# Mutating a nanobody against a Bacillaceae FeS cluster biogenesis protein

The target is an FeS cluster biogenesis domain-containing protein from Bacillaceae.

Target sequence: MKLEISQEAAQWYKEELELQANQSLRLFVRYGGVGGLQPGFSLAVKPEQPKEPLTQTSKEEITFYIEEEDSWYFDGHDLTVKYDASLDEPSFDYNETA

Starting nanobody, numbered sequentially along the chain: QVQLQESGGGLVQPGGSLRLSCAASGRTYSIVEGSWFRQAPGKEREFVAVARFSGGITFYADSVQGRFTVSRDDAKNTVYLQMNSLKPEDTAVYYCAIEFQLGNGGFIEYWGQGTQVTVSS

Predicted complex (target, then binder):
Amino acid sequence: MKLEISQEAAQWYKEELELQANQSLRLFVRYGGVGGLQPGFSLAVKPEQPKEPLTQTSKEEITFYIEEEDSWYFDGHDLTVKYDASLDEPSFDYNETA
Amino acid sequence: QVQLQESGGGLVQPGGSLRLSCAASGRTYSIVEGSWFRQAPGKEREFVAVARFSGGITFYADSVQGRFTVSRDDAKNTVYLQMNSLKPEDTAVYYCAIEFQLGNGGFIEYWGQGTQVTVSS
Repeated sequence: MKLEISQEAAQWYKEELELQANQSLRLFVRYGGVGGLQPGFSLAVKPEQPKEPLTQTSKEEITFYIEEEDSWYFDGHDLTVKYDASLDEPSFDYNETA
Repeated sequence: QVQLQESGGGLVQPGGSLRLSCAASGRTYSIVEGSWFRQAPGKEREFVAVARFSGGITFYADSVQGRFTVSRDDAKNTVYLQMNSLKPEDTAVYYCAIEFQLGNGGFIEYWGQGTQVTVSS
């Protein structure tokens, strides 16, 4: 699976969470929420150092990553993190890899 | 932008009590969960307590069960940790983490800077 993030979304996280250069931000699976890829689950975001990253990307000097333990959630999809200007928030687009 | 401010730490004798506060400001989102962690010198950060705002569920680490109580004040966007019957082993920097649900339905977790609790005679 591939993780991509727009510059606008990365900047939003950096400013919102007051992240320093070279900090890492984990995208992880949480029970609850709406608009997730699998019913009853959605993505959450927290500052945390990688342990066994499945995939990562760097933007705005921040490392964004997903851990191997969450790989089951994406089931043949890639993740693109975009910026939703109407909500002034990042949004998650899930796209089939095949 | 959400900011977390922890307070209420300090020096206390064994058997004493402290109340920690974690106030969220800049609120544009709903709080869904408030948690407390602690880290003693030379040790890894460990879970202490969690309060889920929906359903009223609380959960505690075994080492603090019966002595600590996590609570909240929704009007003030504040999570509390009441710490009773304190022991020297409770000495640590205490961190709060608050998870919010965003307008798009996803979640984001913020962390405080930590407050020192020292239990010593």

Every structure here, and every gain, loss or lack of change in binding, is computed rather than measured.

1. The E99I/F107E variant's predicted affinity increases over the starting design. Both mutations are in CDR3. Ile99 gives up the old glutamate's salt bridge to target Arg30 but still rests against it. Glu107 trades phenylalanine's packing on target Gly32 and Gly33 for a salt bridge to Arg30 and a hydrogen bond to Ser42. The negative charge has effectively moved, perhaps to a better spot. This becomes the current lead.

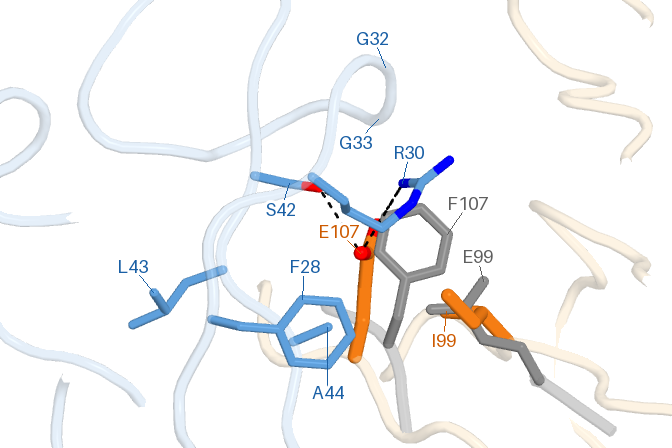
F107E and E99I near target Arg30, Ser42 and Ala44, with old side chains gray, new ones orange and target residues blue. Only one of the repeated predictions is pictured each time, with dashes for its possible hydrogen bonds; a bond that most other predictions lack is treated as absent in the text.

2. E33Q/E107T is computed to bind much more weakly than the current lead. Binder Glu33 in CDR1 and Glu107 both pair with target Arg30. Gln33 only grazes it, and Thr107 keeps just the backbone hydrogen bonds to target Leu43 and Val45. Removing negative charge around the arginine is the likely cost.

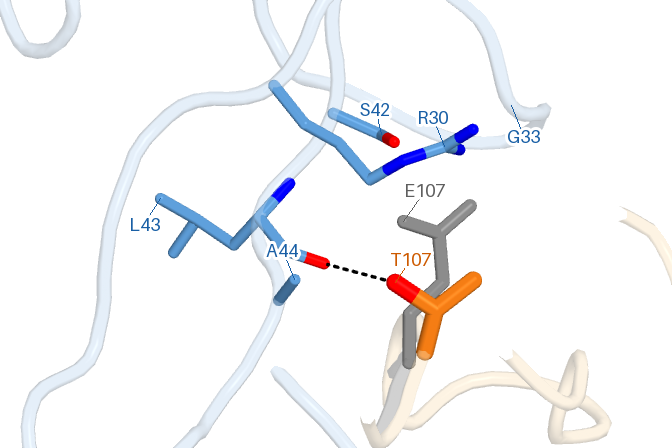
E107T beside target Arg30, Ser42 and Leu43.

3. Introduced into the current lead, R52Y/E107P is a large predicted setback. Tyr52 in CDR2 settles against target Tyr31, which the arginine hardly reached. Pro107, however, has neither a carboxylate nor a backbone NH, and it loses the salt bridge to target Arg30 and the hydrogen bonds to Ser42 and Leu43. That makes proline the likelier culprit.

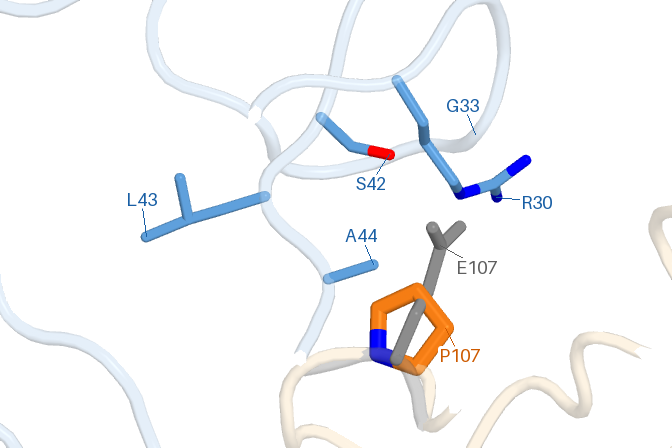
E107P beside target Arg30, Leu43 and Ala44.

4. With G103K/N104Q/E107L, modelled binding is about the same. In CDR3, Lys103 and Gln104 both reach target Leu87, and Gln104 adds hydrogen bonds to target Ser91 and the Phe92 backbone. Leu107 retains packing and backbone pairing but cannot form a salt bridge with target Arg30. Gains and losses may cancel, and the current lead stays.

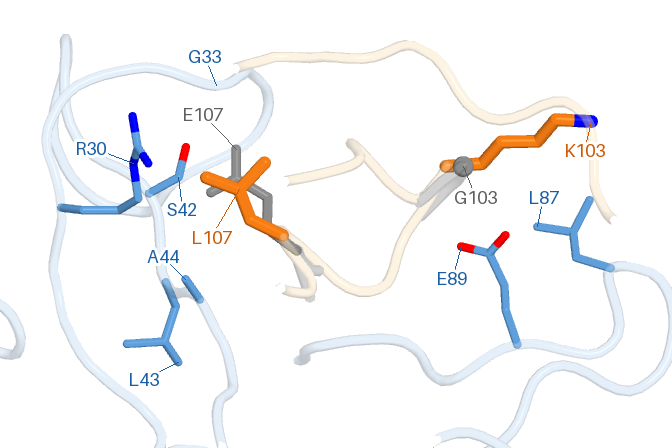
E107L and G103K with target Arg30, Ser42, Leu87 and Glu89.

5. The affinity prediction for R27I/Q101D is sharply down. Arg27 in CDR1 had a salt bridge to target Asp88 and hydrogen bonds to the Leu87 and Asp88 backbone, which an isoleucine side chain cannot supply. Gln101 in CDR3 only brushed target Val34. Losing the arginine is a plausible cause, but the variant cannot be placed reliably, so its contacts are unknown.

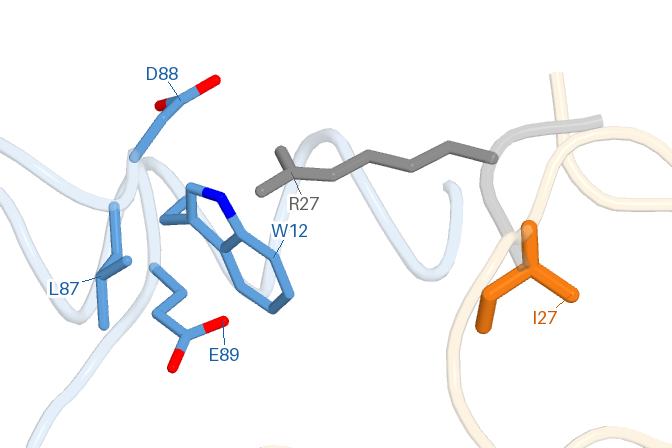
R27I, laid onto the earlier design's pose, near target Leu87, Asp88 and Glu89.

6. According to the prediction, Y29F/S54D makes the binder better at holding the target. Position 29 in CDR1 makes little contact with either ring. In CDR2, where serine only skimmed the surface, Asp54 forms a salt bridge to target Arg30 and a hydrogen bond to the Gly33 backbone. The extra acid probably drives the gain, though it is not tested alone. Both mutations join the current lead.

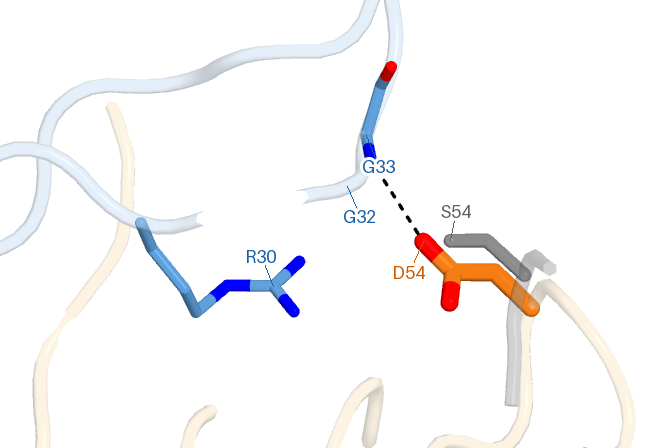
S54D beside target Arg30, Gly32 and Gly33.

7. The Q101W/N104T/I108F variant's predicted affinity falls steeply. In the current lead, CDR3's Ile108 nestles among target Trp12, Tyr13, Leu17 and Val45, Asn104 pairs with the backbone of target Phe92, and Gln101 is peripheral. Phenylalanine may be too bulky for that hydrophobic patch, but no dependable bound structure emerges to confirm it.

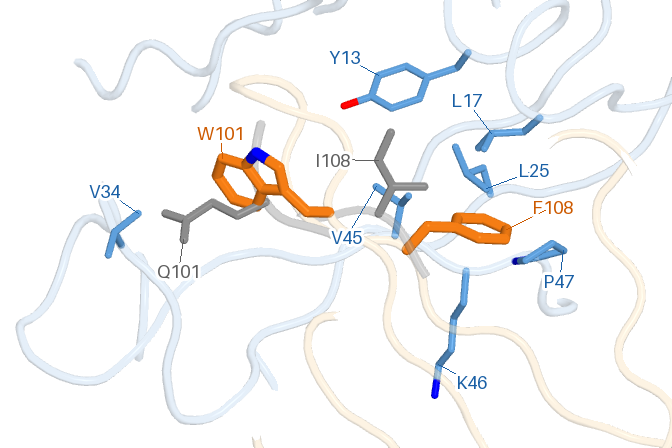
I108F and Q101W with target Tyr13, Leu17, Val34 and Val45.

8. For G106N/E107L, the computed result is weaker binding. Asn106 in CDR3 leans on target Phe92, which glycine scarcely touched. Leu107 lies against target Arg30 and Ala44, but the salt bridge, the hydrogen bond to Ser42 and the backbone pairing with Leu43 and Val45 disappear. Unlike in trial 4, the accompanying changes apparently fail to compensate.

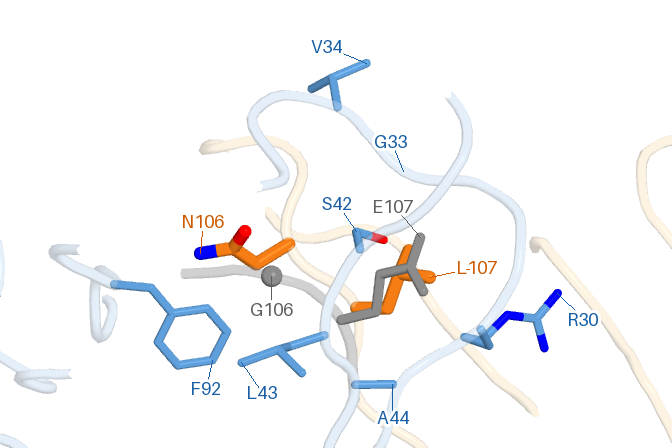
E107L and G106N with target Arg30, Ala44 and Phe92.

9. Putting L102V/N104D/G106Y into CDR3 is a major setback for predicted binding. Tyr106 gains packing along target Pro90, Ser91 and Phe92, plus a hydrogen bond to the Pro90 backbone. Meanwhile, the shorter Val102 loses target Pro90, and binder positions 104 and 105 lose their backbone pairing with this strand. The large ring may be displacing the loop.

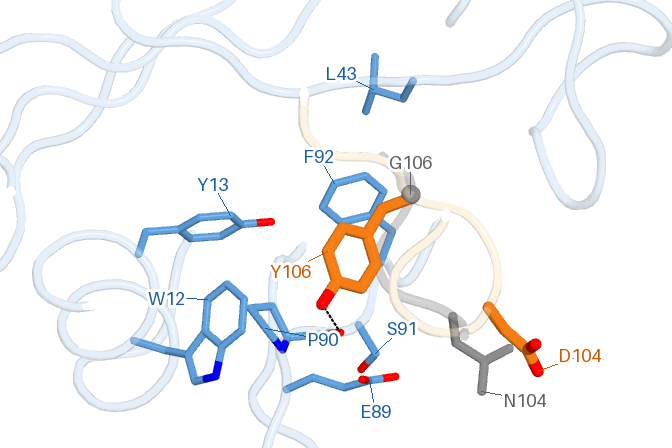
G106Y and N104D near target Glu89, Pro90, Ser91 and Phe92.

10. With R52H/G106Y/Y110F, modelled binding suffers badly. His52 moves into contact with target Tyr31, and Tyr106 covers target Glu89, Pro90 and Phe92. Phe110 in CDR3, lacking the hydroxyl, keeps target Leu17 but loses its hydrogen bond and packing with Glu16. Binder Gln1 and Arg27 also lose contacts. Either the missing hydroxyl or the bulk at 106 could be responsible.

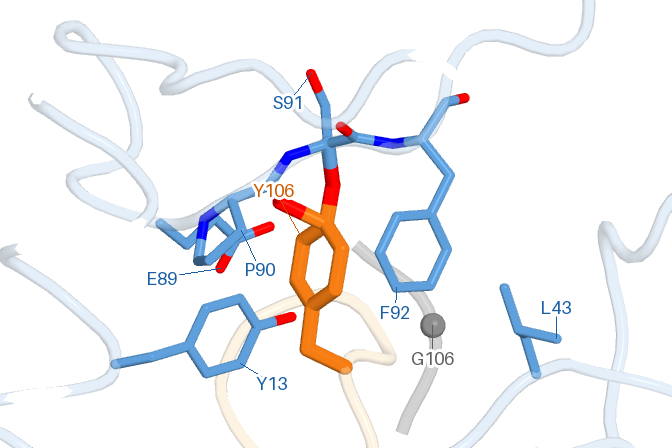
G106Y beside target Glu89, Pro90 and Phe92.

11. For F29H/I108W, predicted affinity is far down. Binder Phe29 had only a glancing contact with target Glu89, whereas Ile108 sat in the target's hydrophobic patch around Tyr13 and Leu17. As in trial 7, a variant with an aromatic at 108 has no trustworthy placement. This suggests a size limit, although neither trial isolates it.

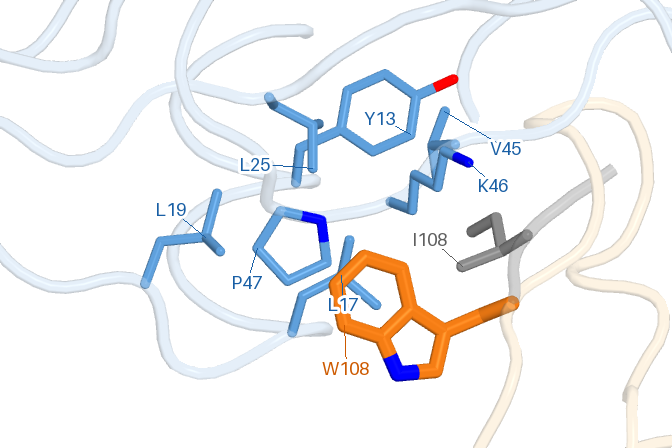
I108W among target Tyr13, Leu17 and Val45.

12. The prediction is that N104D/E107Q leaves the binder worse at holding the target. Gln107 hydrogen-bonds to target Arg30 and Ser42 but lacks glutamate's charge, and binder Asp54 loses its own salt bridge too. Asp104 keeps the backbone pairing with target Phe92 while bringing a negative charge near target Asp84. Lost attraction and added repulsion may both contribute.

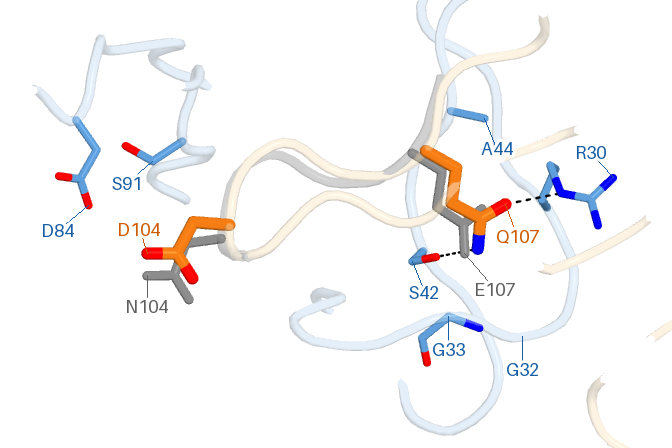
E107Q and N104D with target Arg30, Ser42 and Asp84.

13. The G103L/N104T/G106V variant's computed affinity rises. Where CDR3 had glycines, Leu103 now lies against target Leu87 and Glu89, and Val106 against target Pro90, Ser91 and Phe92. Thr104 exchanges backbone pairing with target Phe92 for hydrogen bonds to Glu89 and the Pro90 backbone, with packing that extends to Asp84. Moderately sized side chains seem to fit this strand well. The set is carried forward as the current lead.

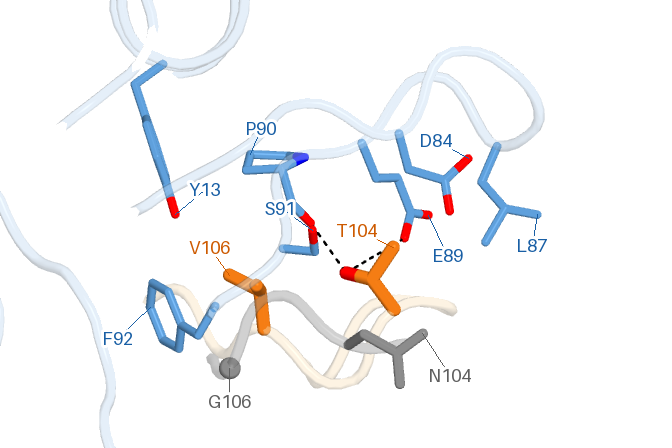
N104T and G106V along target Asp84, Glu89, Pro90 and Phe92.

14. Computed binding for D54T/I99V is essentially unaltered. Thr54 swaps the salt bridge with target Arg30 for a hydrogen bond to the Gly32 backbone. Val99 rests against that arginine, which Ile99 only grazes in the current lead. The charge at binder position 54 therefore looks replaceable in this setting, but neither mutation is kept.

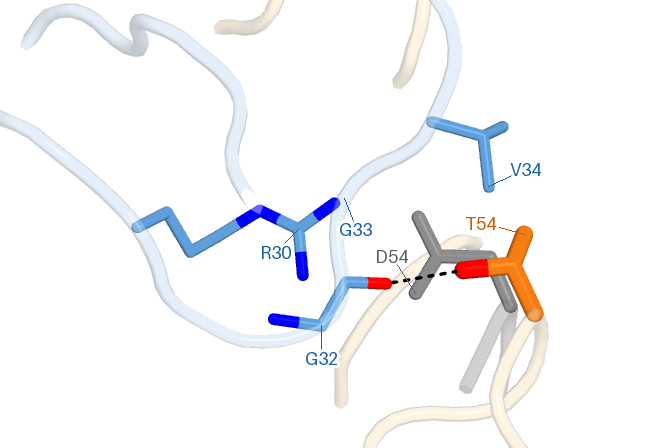
D54T near target Arg30 and Gly32.

15. Introduced into CDR2, R52Y/G55I/I57R is a predicted improvement. Tyr52 maintains the packing on target Tyr31, Ile55 adds contact with target Tyr31 and Gly32, and Arg57 replaces isoleucine's packing with a hydrogen bond to the same tyrosine. Surrounding it with nonpolar surface and a polar partner plausibly suits its mixed character. This is the new current lead.

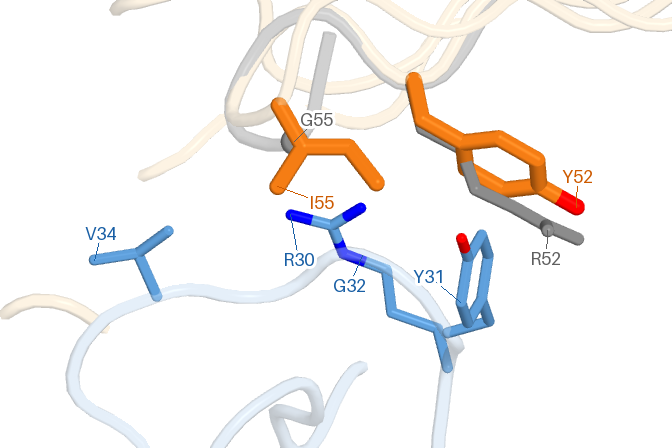
R52Y and G55I around target Tyr31 and Gly32.

16. With L102F/E107D, predicted binding suffers greatly. Phe102 touches target Trp12 and Glu89 just as leucine did. Asp107 keeps the salt bridge to target Arg30 but, being a methylene shorter, loses Ser42 and Ala44. Binder Ile55 and Thr104 also shed some packing. Charge alone seems insufficient at 107.

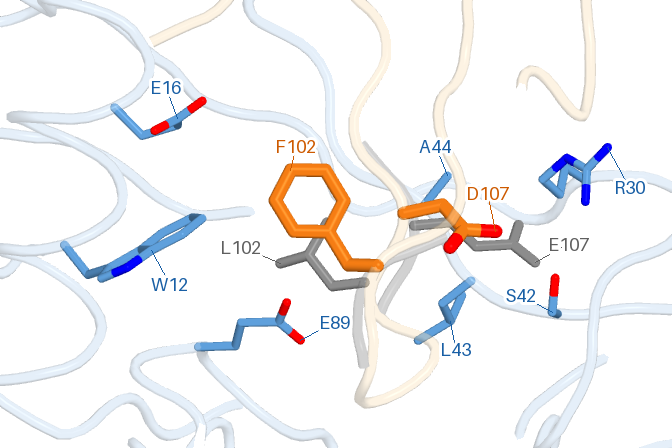
E107D and L102F with target Trp12, Arg30, Ser42 and Glu89.

17. For R57I/V106T/E107K, the affinity estimate is down. Ile57 loses hold of target Tyr31. Thr106 hydrogen-bonds to the backbone of target Pro90 but packs only against Phe92. Lys107 lies along target Ser42 and Ala44, with a charge that cannot pair with Arg30. Any of these losses could contribute.

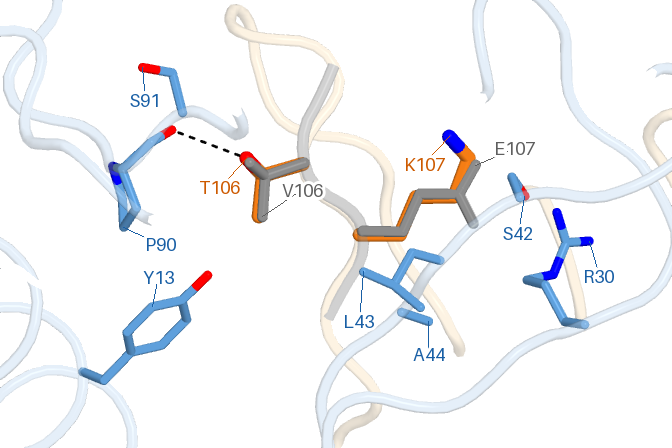
E107K and V106T with target Arg30, Ser42, Ala44 and Pro90.

18. According to the prediction, L102F/V106N makes the binder no better or worse at holding the target. Phe102 again preserves leucine's contacts. Asn106 leaves the target's Pro90 to Phe92 stretch for packing and a hydrogen bond with target Tyr13, apparently a fair exchange. The current lead stays, and the tolerance of Phe102 points toward E107D as the problem in trial 16.

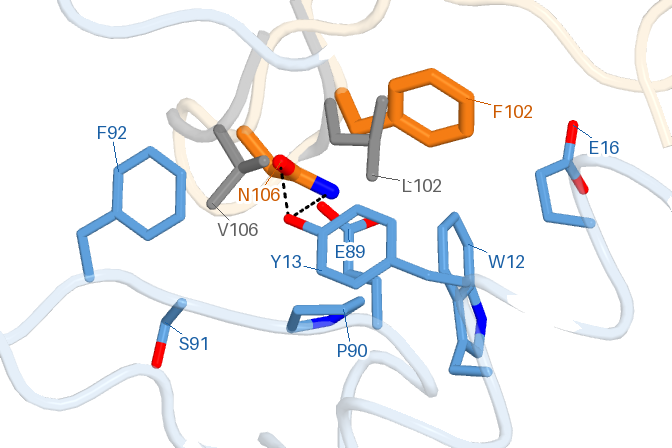
V106N and L102F with target Trp12, Tyr13, Glu89 and Phe92.

19. The R57I/V106N/E107P variant's predicted affinity drops sharply. Ile57 forfeits the hydrogen bond to target Tyr31, and Asn106 retains only target Phe92 from valine's contacts. Pro107 keeps target Ala44 and Val45 but loses Arg30 and Ser42. Since Asn106 is tolerated in trial 18 and proline also accompanies a large loss in trial 3, proline is the main suspect.

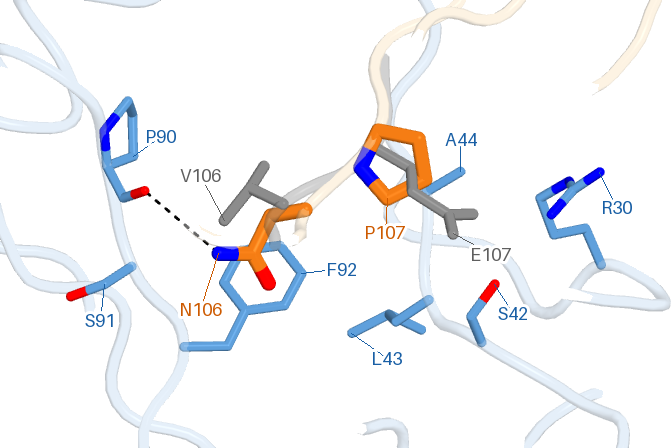
E107P and V106N with target Arg30, Ser42, Ala44 and Phe92.

The best design overall comes from trial 15. It carries Y29F/R52Y/S54D/G55I/I57R/E99I/G103L/N104T/G106V/F107E, has a confidently modelled interface, and is predicted to bind far better than the starting nanobody.

Final sequence: QVQLQESGGGLVQPGGSLRLSCAASGRTFSIVEGSWFRQAPGKEREFVAVAYFDIGRTFYADSVQGRFTVSRDDAKNTVYLQMNSLKPEDTAVYYCAIIFQLLTGVEIEYWGQGTQVTVSS

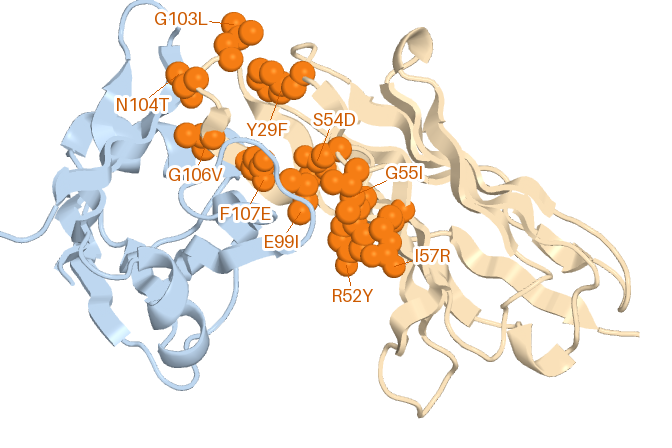
The final complex, with the target pale blue, the binder pale orange and side chains that differ from the start as orange spheres.

So what does this target want? Mutations always come in groups here, so preferences at single positions are inferences. The predictions favor acidic side chains around target Arg30, from binder Glu33, Glu107 and, less critically, Asp54. Glutamate suits 107 apparently because it reaches both target Arg30 and Ser42. Variants with Thr, Pro, Gln, Asp or Lys there all fare worse, and Leu at best breaks even alongside other mutations.

Elsewhere in CDR3, they favor moderately sized, uncharged side chains (Leu103, Thr104, Val106) along the target's Leu87 to Phe92 stretch, Ile108 against target Trp12, Tyr13 and Leu17, and Tyr110 hydrogen-bonding to target Glu16. In CDR2, they favor Tyr52, Ile55 and Arg57 gathered around target Tyr31, and in CDR1, keeping Arg27 near the target's acidic Asp88 and Glu89.

The binder residues to avoid, going by predicted binding, are aromatics at 108, tyrosine at 106, aspartate at 104 and proline at 107.